Target: DUF2914 domain-containing protein from Arcobacteraceae

Target sequence: MKKLVLLMFLIFTYTFAQEEKQEHVDCVILEDENSIICKYLQTRVDYEKKVIFEWIDPDNEISRKREMIIPPEHGSIYDFRYKDGRKKGEWIFKVIDGKKTYQTKFEIK

Starting minibinder sequence: SEEARDLRETRDRLFKFVQANLLDSGLTVEQFVEAFIEKEGLSPDAAVALKGDGQFIRMLAKLVPMLLETEAEEAAAQQ

All structures here are computed, and each binding outcome is a prediction from the modelled interface, not a measurement.

## Gln19→Val

Judged against the starting sequence, the Gln19→Val mutant has a looser predicted hold on the target. In binder helix 1, Gln19 rests on target Tyr78 and hydrogen-bonds to its backbone. Valine touches target Ile77 and Tyr78 but has no polar side-chain group to make that bond, which probably explains the loss.

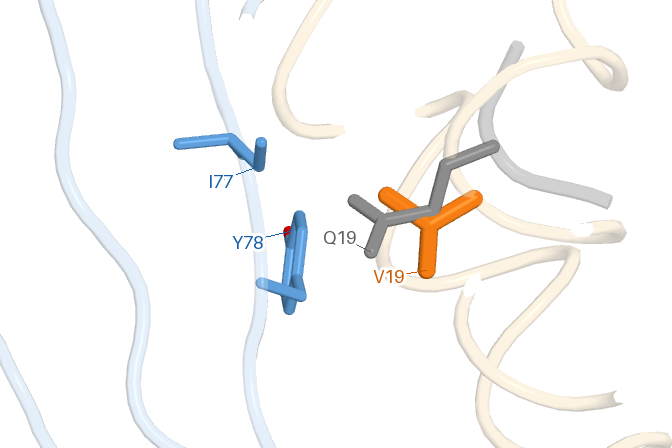
Gln19→Val, with the old side chain in gray, the new one in orange, and target Ile77 and Tyr78 in blue. Throughout, dashed lines are the polar contacts of just the one model drawn; a bond that most other predictions lack is treated as absent in the text.

## Thr70→Val and Glu71→Tyr

The binder with Thr70→Val and Glu71→Tyr, both in helix 4, is predicted to be far weaker than the parent sequence. Thr70 hydrogen-bonds to target Tyr78, while Glu71 forms a salt bridge with target Arg44 and hydrogen bonds with Gly75 and Ser76. The new side chains only graze the target, and either replacement could account for the drop.

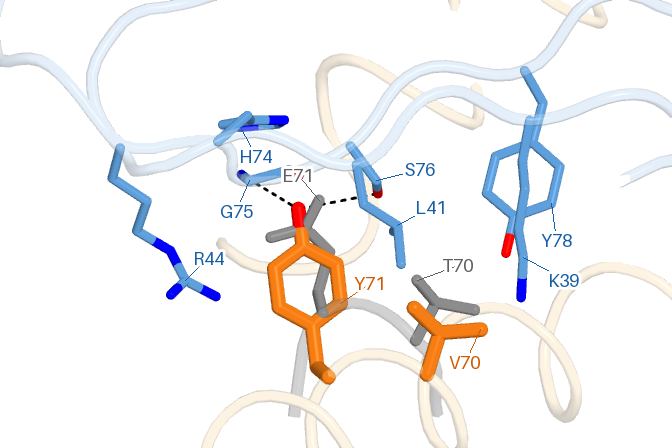
Thr70→Val and Glu71→Tyr beside target Arg44, Gly75, Ser76 and Tyr78.

## Phe15→Val

Next is Phe15→Val, which hurts predicted binding. From helix 1, the Phe15 ring lies across target strand residues Tyr78, Asp79 and Phe80. Valine just reaches Phe80 and appears too short to cover this surface.

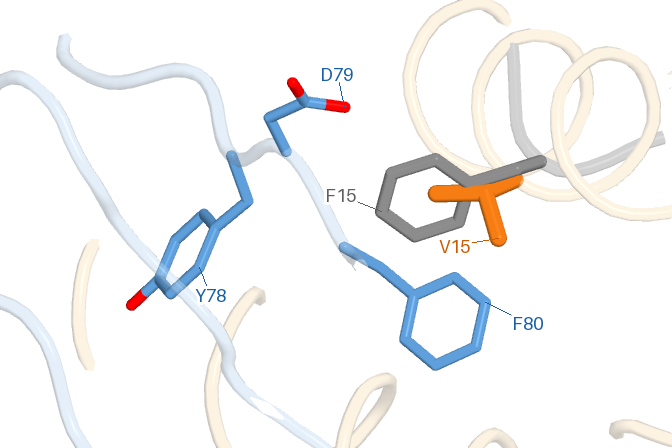
Phe15→Val with target Tyr78, Asp79 and Phe80.

## Glu74→Gln

With Glu74→Gln, predicted affinity improves over the parent sequence. This helix 4 position keeps its contact with target Leu41, adds Gly75, and trades a backbone hydrogen bond to Arg44 for one to the backbone of Gln42. Unlike a carboxylate, an amide can donate to a backbone carbonyl, a plausible source of the gain. The mutant becomes the parent sequence.

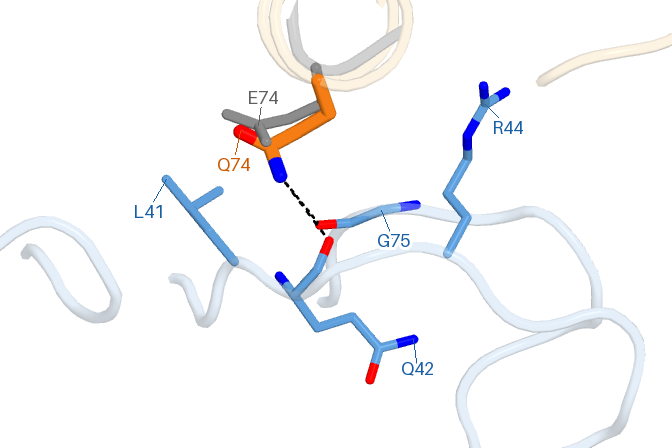
Glu74→Gln among target Leu41, Gln42, Arg44 and Gly75.

## Gln55→Tyr and Glu71→Gln

Against the parent sequence, the mutant carrying Gln55→Tyr and Glu71→Gln has a far looser modelled hold. In helix 4, Tyr55 keeps the contact with target Tyr82 and spreads over Asp32, Glu33 and Asn34. Binder Gln71, however, loses the hydrogen bonds to target Gly75 and Ser76. That seems the likelier cause, although neither replacement is tested alone.

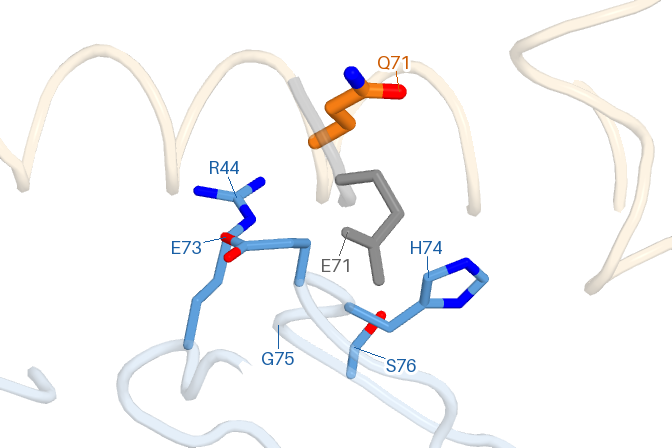
Glu71→Gln near target Arg44, His74, Gly75 and Ser76.

## Lys16→Asp

The binder with Lys16→Asp is predicted to be stronger than the parent sequence. Lys16, in helix 1, makes no lasting contact, whereas aspartate forms a salt bridge with target Arg66. Binder Asp12 switches from that arginine to target Arg64, so the gain may come from each arginine having its own acidic partner. The replacement is carried forward.

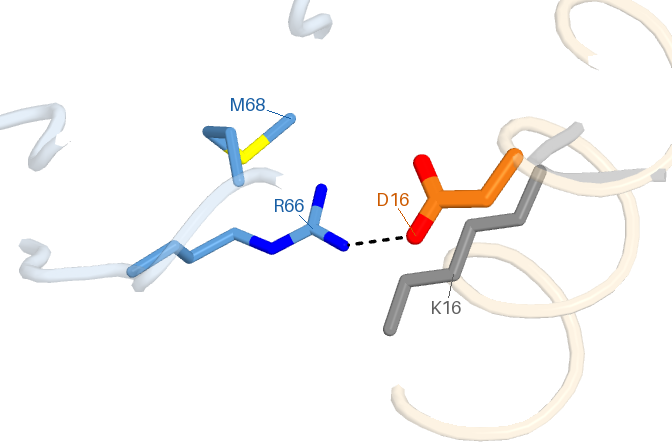
Lys16→Asp with target Arg66 and Met68.

## Phe15→His and Met66→Trp

Taken together, Phe15→His and Met66→Trp hurt computed binding. His15 hydrogen-bonds to target Tyr78 but retains only Phe80 from the surface that phenylalanine covers. In helix 4, Trp66 replaces a marginal contact with packing against target Val28, Ile37 and Lys39. The lost coverage may outweigh this, though the tryptophan could carry its own cost.

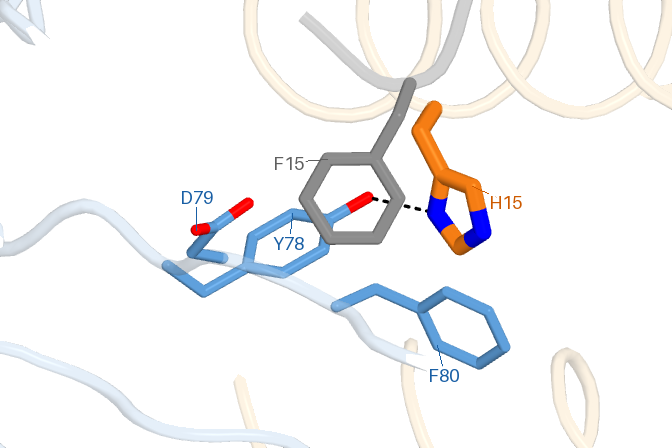
Phe15→His against target Tyr78, Asp79 and Phe80.

## Phe15→Gln

With Phe15→Gln, predicted affinity falls below that of the parent sequence. Glutamine hydrogen-bonds to target Tyr78 and Asp79 but leaves Phe80, and binder Gln19 and Thr70 lose their own bonds to Tyr78. New polar contacts seem a poor substitute for a broad nonpolar ring here.

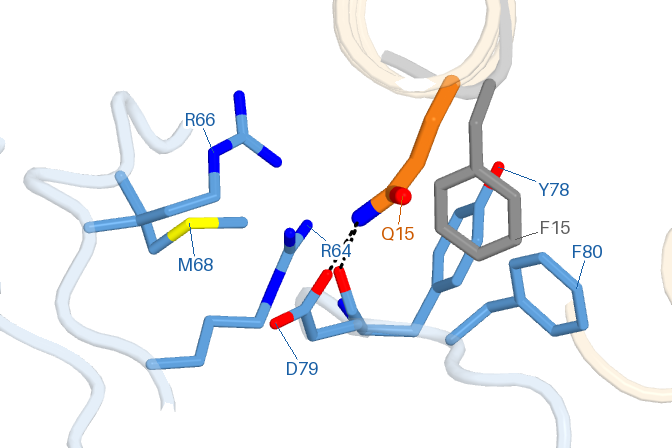
Phe15→Gln beside target Tyr78, Asp79 and Phe80.

## Leu23→Arg

Compared with the parent sequence, the Leu23→Arg mutant's predicted hold is neither firmer nor looser. Leu23, in a binder loop, leans on target His74. Arginine keeps that contact and bonds to the backbone of target Glu73, but brings positive charge close to target Arg44. The effects may cancel, and leucine stays.

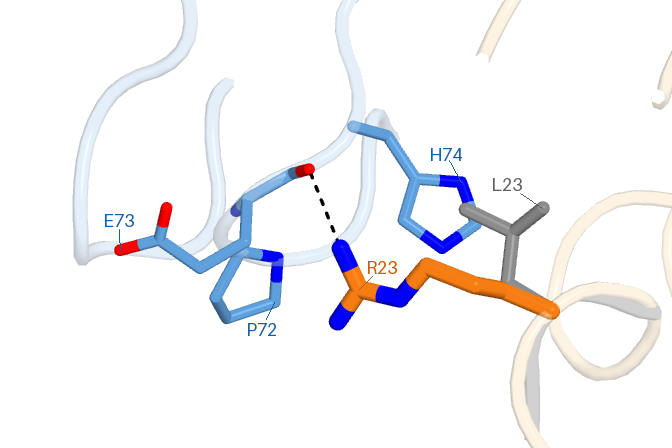
Leu23→Arg with target Pro72, Glu73 and His74.

## Asp12→Ser

The binder with Asp12→Ser is comparable to the parent sequence in predicted strength. In helix 1, Asp12 pairs with target Arg64 and touches Arg66, but also sits near the negative charge of target Asp79. Serine removes both attraction and repulsion, perhaps an even trade. Aspartate is kept.

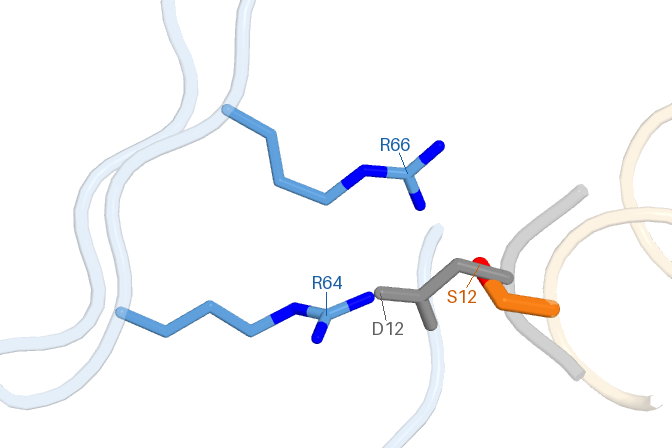
Asp12→Ser near target Arg64 and Arg66.

## Arg11→Gln and Leu63→Ala

The pairing of Arg11→Gln and Leu63→Ala helps predicted binding. In helix 1, Arg11 only brushes target Tyr82, whereas glutamine rests against it and forms a hydrogen bond, with binder Arg8 joining it on the ring. In helix 4, Ala63 gives up leucine's contact with target Tyr78. The closer fit around Tyr82 may explain the gain, but the replacements are not tested separately. Both enter the parent sequence.

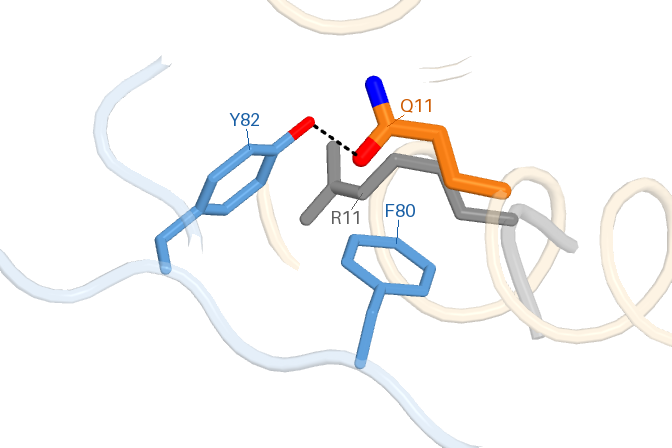
Arg11→Gln with target Phe80 and Tyr82.

## Asp16→Pro and Leu23→Pro

Judged against the parent sequence, the mutant with Asp16→Pro and Leu23→Pro has a looser computed hold. Pro16 loses the salt bridge to target Arg66, and binder Gln11 comes away from target Tyr82. Pro23 still touches target His74, as leucine does. Beyond the lost contacts, proline may distort helix 1, since it lacks a backbone NH.

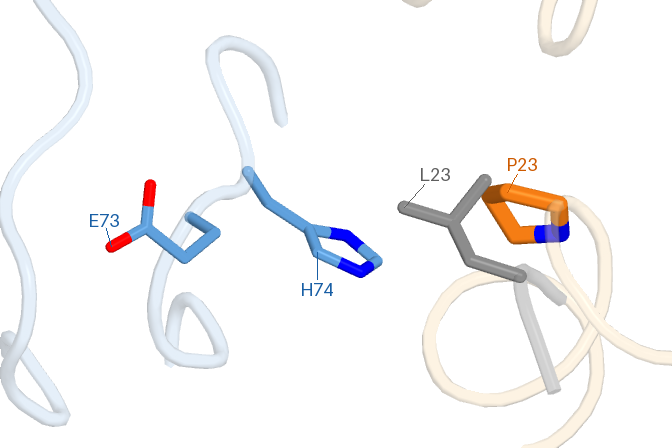
Leu23→Pro beside target Glu73 and His74.

## Glu71→His and Gln74→Ser

The binder with Glu71→His and Gln74→Ser is expected to be weaker than the parent sequence. Both new residues hydrogen-bond to target Arg44, but the former bonds to target Gln42, Gly75 and Ser76 disappear, along with packing against Leu41 and His74. The arginine apparently cannot make up for that wider network.

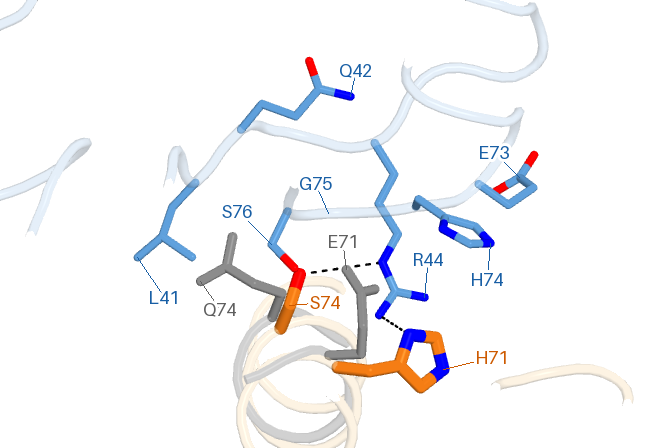
Glu71→His and Gln74→Ser among target Leu41, Gln42, Arg44, Gly75 and Ser76.

## Gln19→Leu

Next is Gln19→Leu, which greatly hurts predicted binding. Leucine stays against target Tyr78 but loses glutamine's hydrogen bond to its backbone and the contact with Ile77. As with valine at this position, the missing bond is the likely cause, though the contacts do not explain why this drop is larger.

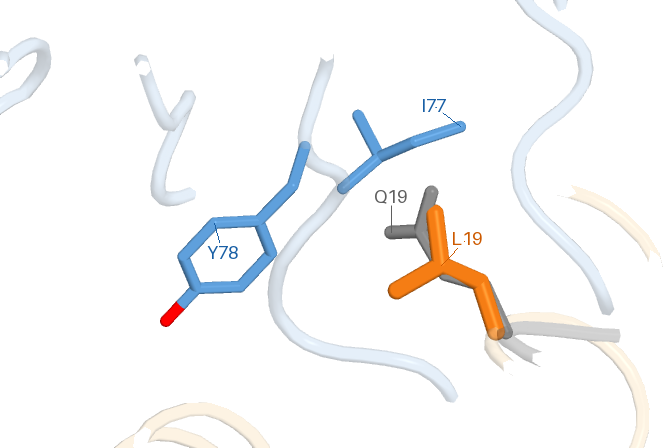
Gln19→Leu with target Ile77 and Tyr78.

## Met59→Ser and Pro65→Arg

With Met59→Ser and Pro65→Arg, both in helix 4, modelled affinity is lower than for the parent sequence. Met59 spans target Glu33, Ile37 and Phe80, while serine keeps only Phe80 and adds a hydrogen bond to Ser35. Binder position 65 has no lasting contact in either form. Reduced nonpolar packing is a plausible cause, but Arg65 could also act indirectly.

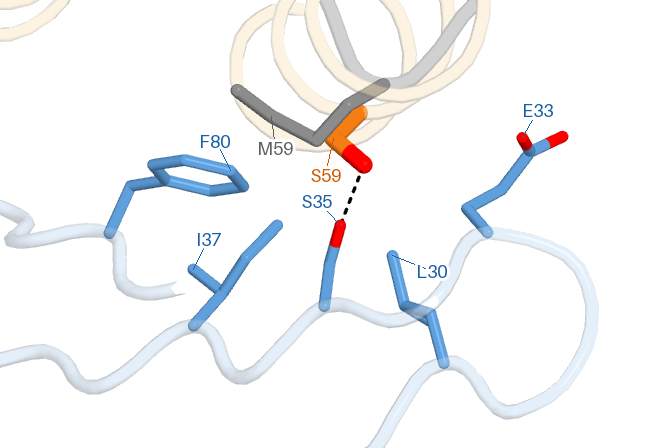
Met59→Ser near target Glu33, Ser35, Ile37 and Phe80.

## Arg8→Leu and Leu23→Arg

With Arg8→Leu and Leu23→Arg, predicted affinity stays about level with the parent sequence. In helix 1, Leu8 keeps the contact with target Tyr82 and sheds both a hydrogen bond to the Phe80 backbone and a possible repulsion from Arg64. Binder Arg23 again bonds to target Glu73 while approaching the positive Arg44. Gains and losses may balance, and neither replacement is kept.

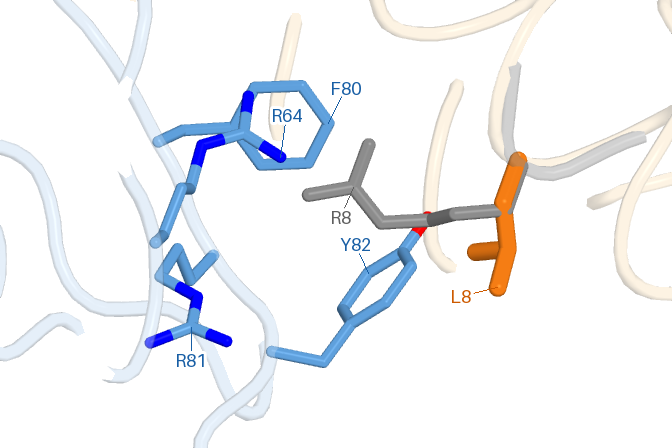
Arg8→Leu with target Arg64, Phe80 and Tyr82.

## Final design and target preferences

The best design carries Arg11→Gln, Lys16→Asp, Leu63→Ala and Glu74→Gln. It is predicted to bind far better than the starting sequence, with a confidently modelled interface.

Final sequence: SEEARDLRETQDRLFDFVQANLLDSGLTVEQFVEAFIEKEGLSPDAAVALKGDGQFIRMLAKAVPMLLETEAEQAAAQQ

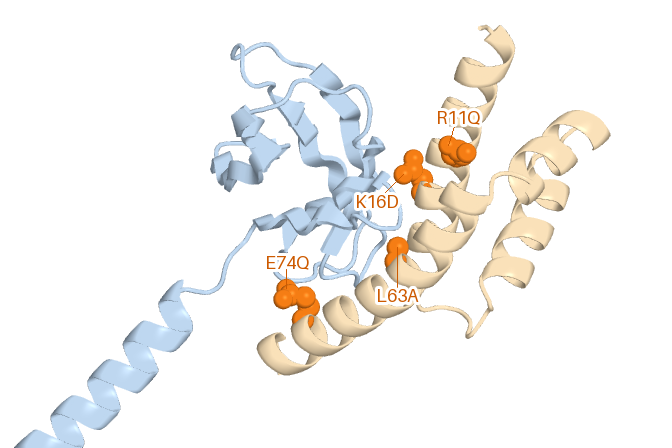
The final complex, with the target in pale blue, the binder in pale orange, and side chains that differ from the start as orange spheres.

The predictions favor a binder whose helices 1 and 4 cover target Tyr78, Phe80 and Tyr82 and hydrogen-bond to the target's backbone. On helix 1, they favor a broad nonpolar ring at position 15, an amide at 19 for the backbone of target Tyr78, and an acid at 16 facing target Arg66. On helix 4, they favor an amide at 74 for the target's loop backbone.

Evidence from paired replacements is less direct, but supports glutamate at binder position 71, a hydroxyl at 70, a long nonpolar side chain at 59, and glutamine at 11 together with alanine at 63. Positions 8, 12 and 23 tolerate some change. The predictions argue against nonpolar residues at 19, small or polar residues at 15 and, more tentatively, proline at 16 or replacing Glu71.